The target is a HEPN domain-containing protein from Methanobrevibacter: MEDIEEYEMGLPNGVGEAMLAHAIEKFDVKLEHSEFGPKLVGSYDELAKAKQFLADAIAERLKELEG

The starting antibody Fv, with heavy (HC) and light (LC) chains each numbered sequentially, is: VH: EVQLVESGGGLVQPGGSLRLSCAASGFTFSHFQMNWVRQAPGKGLEWVGEIKPKVLGSTTHYAESVKGRFTISRDDSKNSLYLQMNSLKTEDTAVYYCARERDPYIISNDPRWYEGPWGQGTTVTVSS VL: DIVMTQTPLSLSVTPGQPASISCKSSQSLVNIGGITLLNWVLQKPGQSPQRLIYEVSKRDSGVPDRFSGSGSGTDFTLKISRVEAEDVGVYYCMQTLEGLTFGQGTKLEIK

Predicted starting complex, target first:
Amino acid sequence: MEDIEEYEMGLPNGVGEAMLAHAIEKFDVKLEHSEFGPKLVGSYDELAKAKQFLADAIAERLKELEG
Amino acid sequence: EVQLVESGGGLVQPGGSLRLSCAASGFTFSHFQMNWVRQAPGKGLEWVGEIKPKVLGSTTHYAESVKGRFTISRDDSKNSLYLQMNSLKTEDTAVYYCARERDPYIISNDPRWYEGPWGQGTTVTVSS
Amino acid sequence: DIVMTQTPLSLSVTPGQPASISCKSSQSLVNIGGITLLNWVLQKPGQSPQRLIYEVSKRDSGVPDRFSGSGSGTDFTLKISRVEAEDVGVYYCMQTLEGLTFGQGTKLEIK
């Protein structure tokens, strides 16, 4: 058990269901639900990658809406 | 105990070069963004630049005043942060600090994750 | 660049009395996840900087509860409920949204 190595993050604003499903598929992170909304749980490296993936996906979606 | 220790400061002539080091201990160094901050004599604090964690590609960003002259790097296997300073100017005279920065989105049950340590600083004097 | 403006730049306080320092940012310090990235840093005479407060109002470990931070968006305040002699130094607000930018500093002295 590696409690010190297990990390959590909340979701950035603008994350859709498809984006979230893709992040869970690509990275070794788990979706958990809390009284403050959904969160991702996993190792630091996997969460950091998932965060960057979601940020990039949000930015791409915003470009599509502009165009 | 989370600690940061800067070294490598000294006296150098304008146009010269100097390499600063920051030794980290007490935490998983590779998980943290690192910053260099400086303080000229009698002045306030000024950001020099940053380097992202390894998982984010260790990308760097710099204050405009040092861009093109300073290079930040890290060696995660040695828990060390570096600042290579080239083409030094008298206005680069300062105490240089390293500081770690956690990702605000990520939550840990380790209370040391939330500590905001600064090193003791190392002095660079650029003078003829 | 995000500009941080502190007032006052100097403050002289009788021990036991309150002190208040204002910091204004040129743009919102709220990131995409709703976290406000405003910190307060103290540099005591002859020492390196030490962080007191992060995320507007969260005290670092070992910081006395007489220090409190508040604010939102672009307007922030650090309060010391009862100033003690050990509180002398220069206080900086600092943002971490885009690089690090510091206020000019507020020098706190005891009179």

All structures and binding effects below, however plausible, are computed and have not been measured.

## Step 1: CDR-H3 and CDR-L1

HC D103R + HC N109V + LC G34L alters an aspartate salt-bridged to target K51, an asparagine with no stable contact and a glycine that grazes target N13. The variant is predicted to bind more weakly and is dropped. It cannot be placed reliably on the target. Repulsion between arginine and K51 is a likely cause, although the replacements are not separated.

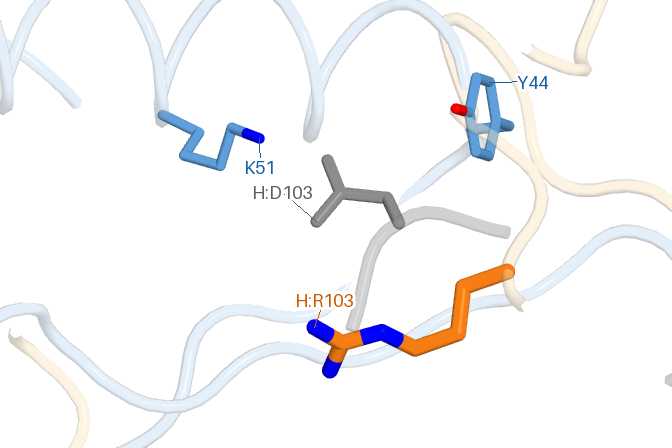
HC D103R is superimposed on the parent pose near target Y44 and K51, with the old side chain gray, the new one orange and target residues blue. Throughout, dashed lines are the polar contacts of just the one model drawn; the text goes by what most predictions agree on, which may be fewer bonds.

## Step 2: CDR-H3

In HC D103S + HC I106Q + HC D110L, the original D103 pairs with target K51, I106 rests against target Y7 and Y44, and D110 makes no lasting contact. This combination is inferior by the score and is set aside. Its binding mode is uncertain. Losing the charge pair or putting a polar amide against two aromatic rings could each be responsible.

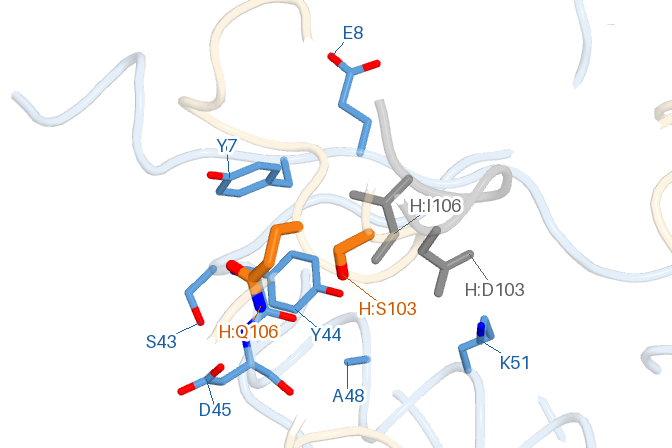
HC I106Q + HC D103S is overlaid on the parent pose near target Y7, Y44 and K51.

## Step 3: The heavy-chain loops

HC H31W + HC P53I + HC I107M spans three loops. H31 lies against target Y44 and hydrogen-bonds to it through the backbone, P53 skims the same tyrosine, and I107 contacts target E8, pairing backbone to backbone. Predicted binding is weaker, so the parent sequence stays. No dependable pose emerges, but the larger side chains may crowd Y44.

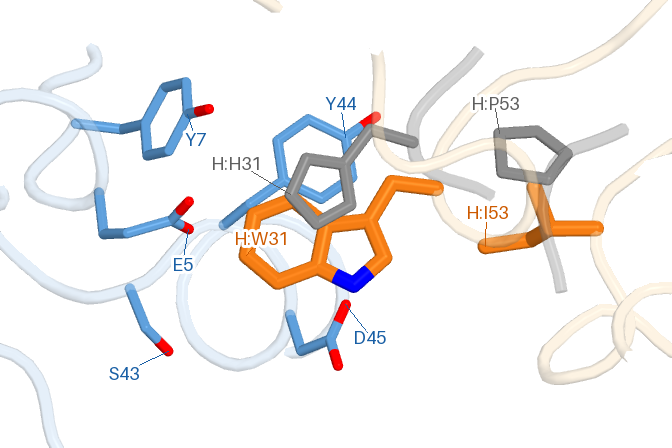
HC H31W + HC P53I is superimposed on the parent pose beside target Y7, Y44 and D45.

## Step 4: CDR-H2 and CDR-H3

HC V55T + HC I107M + HC S108R changes the valine against target D45, A48 and K49, the isoleucine at target E8 and the serine at target Y7. The score is essentially unchanged, and the variant is not adopted. T55 retains only A48, while M107 keeps the backbone bond and also reaches target M9. R108 hydrogen-bonds to Y7 and forms a salt bridge with target E5. These gains and losses may cancel.

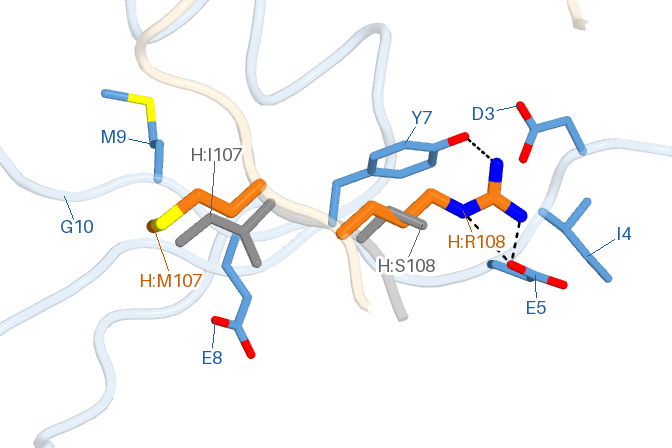
HC I107M + HC S108R is shown with target E5, Y7, E8 and M9.

## Step 5: HC position 106

HC I106R replaces only the isoleucine lying against target Y7 and Y44. The variant is predicted to bind more weakly and is discarded. Although no trustworthy pose is obtained, the result suggests that this aromatic surface prefers a hydrophobic partner to a long, charged one. The glutamine variant in step 2 is consistent with that preference.

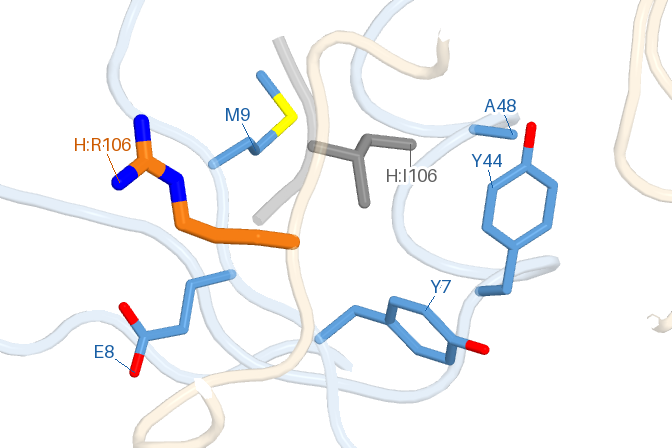
HC I106R is overlaid on the parent pose near target Y7, Y44 and A48.

## Step 6: HC position 31

HC H31M removes the histidine side chain that rests on target Y44. The result is inferior by the score, leaving the parent sequence in place. The new contacts cannot be assigned with confidence. Since the tryptophan variant in step 3 also fares poorly, the site may favor histidine's compact, polar ring.

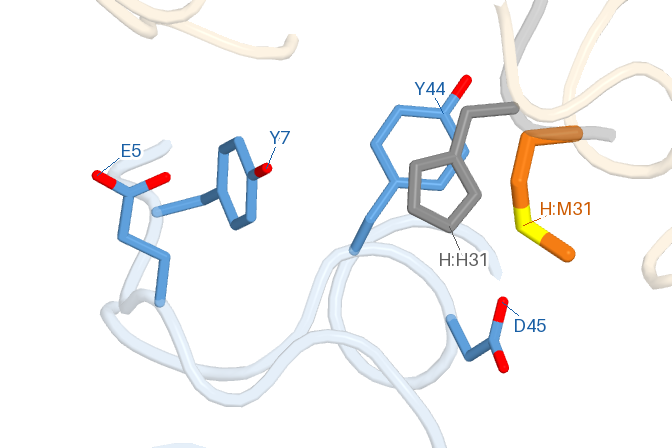
HC H31M appears with target E5, Y7, Y44 and D45.

## Step 7: CDR-H1 and CDR-L1

HC T28S + LC I32L + LC G34A involves a threonine that brushes target E5, an isoleucine hydrogen-bonded through its backbone to target N13, and a glycine at the edge of N13. Predicted binding is about the same, and nothing is carried forward. L32 preserves the backbone pairing, while S28 and A34 make no stable contact. The two marginal contacts appear dispensable.

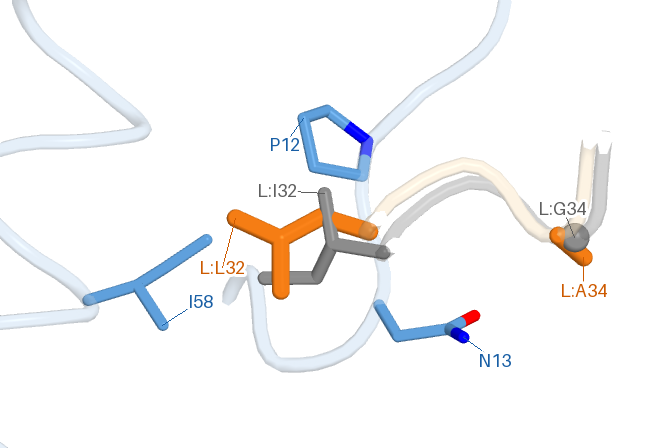
LC I32L + LC G34A is shown beside target P12, N13 and I58.

## Step 8: LC position 32

LC I32K puts a charge on the residue whose backbone bonds to target N13. The variant scores level with the parent sequence, which is retained. K32 only grazes N13, suggesting that those hydrogen bonds contribute little in this background.

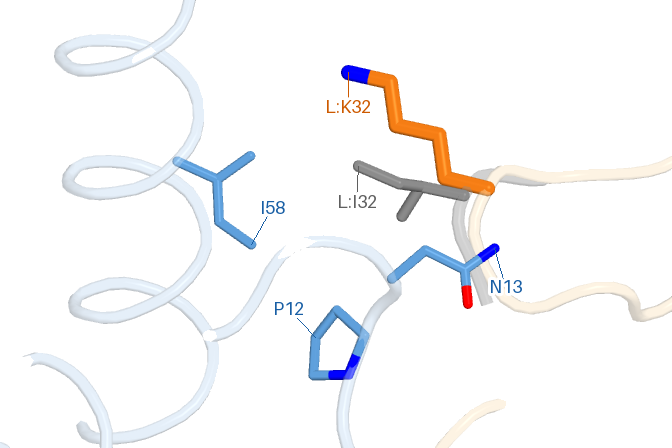
LC I32K is drawn with target P12, N13 and I58.

## Step 9: HC position 105

HC Y105D exchanges a tyrosine lying against target K51 for aspartate. The variant is predicted to bind far more tightly and becomes the parent sequence. D105 keeps the contact and adds a salt bridge, so K51 now meets carboxylates from both HC D103 and HC D105. This charge complementarity probably explains the gain. Elsewhere, LC I32 acquires contacts with target P12 and A55, and HC V55 loses target A48.

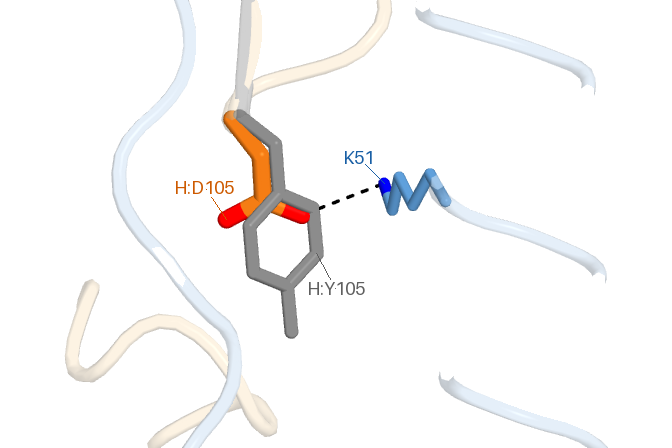
HC Y105D is shown next to target K51.

## Step 10: LC position 32

LC I32G removes the side chain from a residue that now contacts target P12 and A55 and bonds to target N13. There is no appreciable change in the score, and isoleucine is kept. G32 makes only glancing contact with P12 and N13, again implying that this edge of the interface is tolerant.

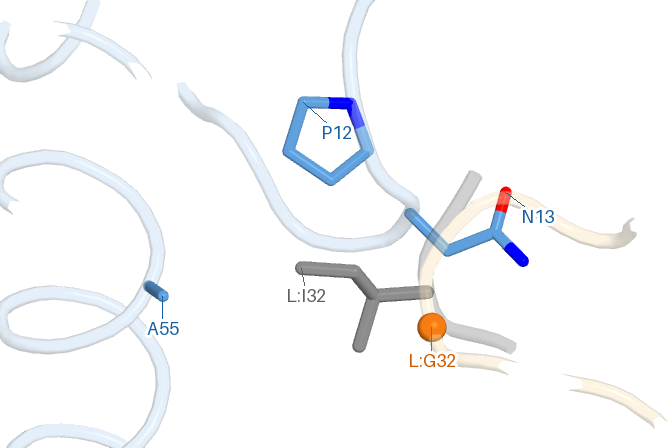
LC I32G appears beside target P12, N13 and A55.

## Step 11: HC position 103

HC D103S removes one of the aspartates paired with target K51. Binding is predicted to be much weaker, and the replacement is rejected. S103 scarcely reaches target Y44 and K51. Serine is shorter and uncharged, and HC D105 apparently cannot make up for the missing salt bridge.

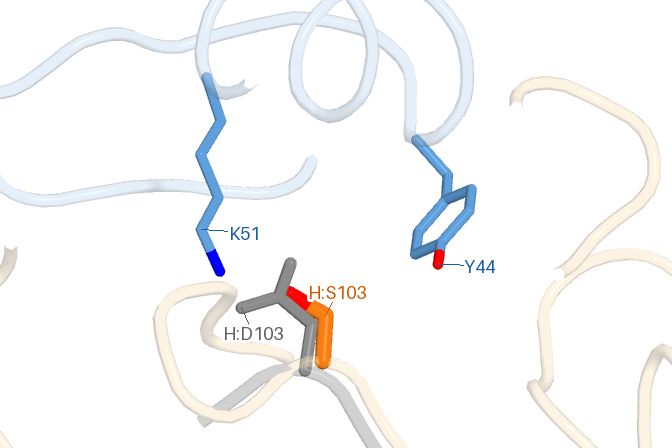
HC D103S is drawn with target Y44 and K51.

## Step 12: CDR-H3

HC D103Y + HC I107A + HC S108I changes residues that contact target K51, E8 and Y7, respectively. By the score, the variant is far inferior, and the parent sequence stands. Its placement on the target is unresolved. Given step 11, loss of the carboxylate could suffice, though the other replacements may contribute.

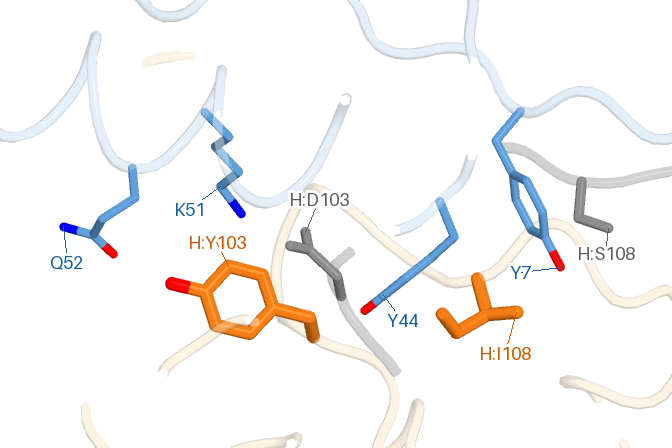
HC D103Y + HC S108I is superimposed on the parent pose near target Y7, Y44, K51 and Q52.

## Step 13: HC position 105

HC D105S removes the other aspartate salt-bridged to target K51. This variant is predicted to bind far more weakly and is not kept. S105 hydrogen-bonds to K51, HC V55 trades target D45 for A48, and LC I32 loses target A55. A neutral hydrogen bond seems a poor substitute for the charge pair.

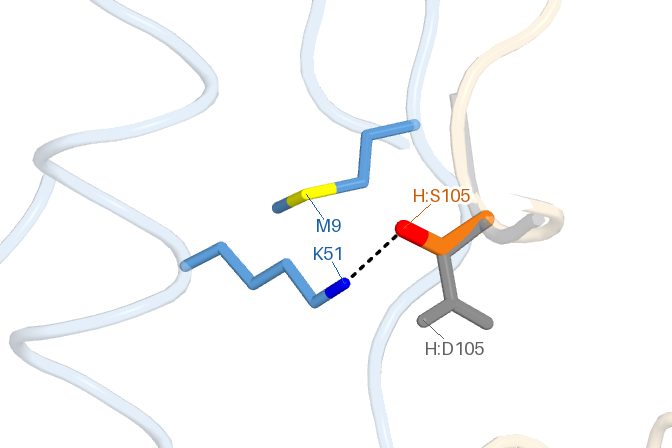
HC D105S is shown with target M9 and K51.

## Step 14: CDR-H2, CDR-H3 and CDR-L1

HC L56H + HC D105L + LC G33F replaces a leucine skimming target A48 and Q52, an aspartate paired with target K51 and a glycine just touching target P12. The combination is inferior by the score and is dropped.

H56 remains peripheral, L105 contacts target M9 and K51, and F33 lies against target P12, K51 and A55. LC I32 gains target I58 but loses P12, A55 and its backbone pairing with target N13. The added hydrophobic contact probably fails to offset the lost salt bridge, although the individual effects are unresolved.

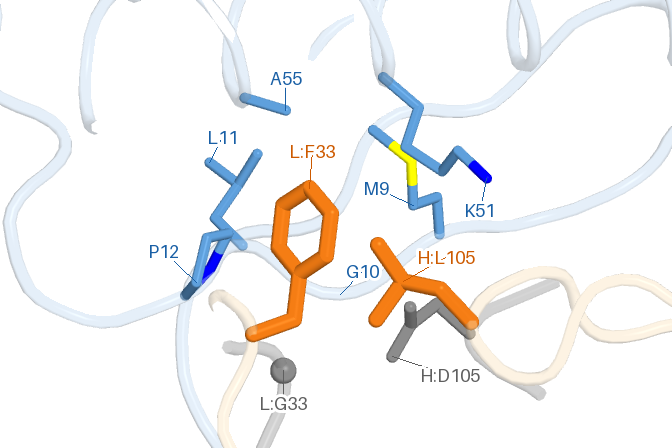
HC D105L + LC G33F appears with target M9, P12, K51 and A55.

## Step 15: CDR-H3 and CDR-L1

HC I107L + HC W113D + LC I32M changes the isoleucine at target E8, a tryptophan against target Y7 and Y44, and the isoleucine at target P12, N13 and A55. The variant is predicted to bind more tightly, and all three replacements enter the parent sequence.

L107 preserves the contact and backbone bond with E8, whereas D113 only brushes Y7. M32 keeps P12, A55 and the backbone pairing with N13, loses the other hydrogen bond to N13, and extends to target I58. Methionine's longer reach may help, but no replacement is isolated, and the contacts do not explain why losing the tryptophan is tolerated.

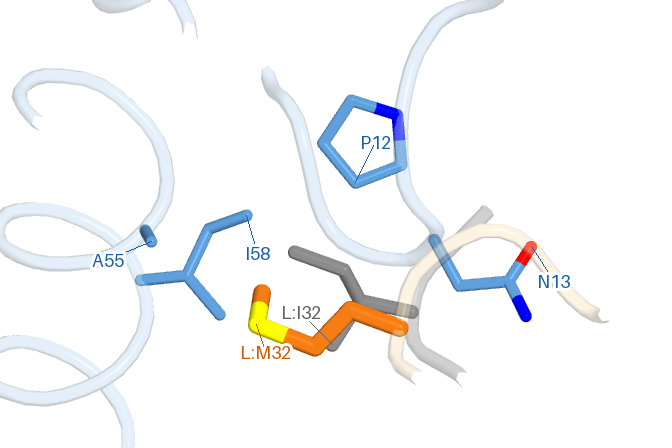
LC I32M is shown with target P12, N13, A55 and I58.

## Final design and target preferences

The best design carries HC Y105D + HC I107L + HC W113D + LC I32M, has a confidently modelled interface and is far superior to the start by the score: VH: EVQLVESGGGLVQPGGSLRLSCAASGFTFSHFQMNWVRQAPGKGLEWVGEIKPKVLGSTTHYAESVKGRFTISRDDSKNSLYLQMNSLKTEDTAVYYCARERDPDILSNDPRDYEGPWGQGTTVTVSS VL: DIVMTQTPLSLSVTPGQPASISCKSSQSLVNMGGITLLNWVLQKPGQSPQRLIYEVSKRDSGVPDRFSGSGSGTDFTLKISRVEAEDVGVYYCMQTLEGLTFGQGTKLEIK

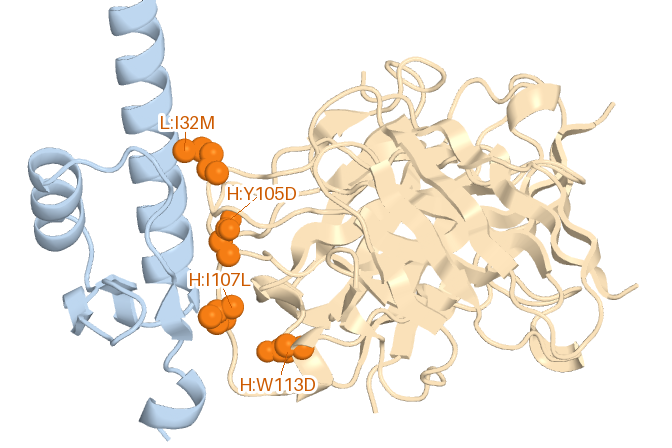
The final complex is shown with the target pale blue, the binder pale orange and side chains that differ from the start as orange spheres.

Above all, the predictions favor aspartates at both HC 103 and HC 105, paired with target K51. Serine at either position carries a large penalty. They also favor a hydrophobic isoleucine at HC 106, which in the final model meets target Y7, Y44, L47 and A48, and histidine at HC 31 against the same two tyrosines.

HC 107 and LC 32 pair through their backbones with target E8 and N13 and allow more variation, especially LC 32. The best design uses leucine and methionine there, respectively. HC V55, against target D45 and K49, and HC S108, against target Y7, complete the interface, though neither is varied alone.

The predictions argue against neutral or positive replacements for the aspartates facing K51, arginine and possibly other polar residues at HC 106, and methionine or perhaps bulkier groups at HC 31. Extra contacts elsewhere do not by themselves ensure tighter predicted binding.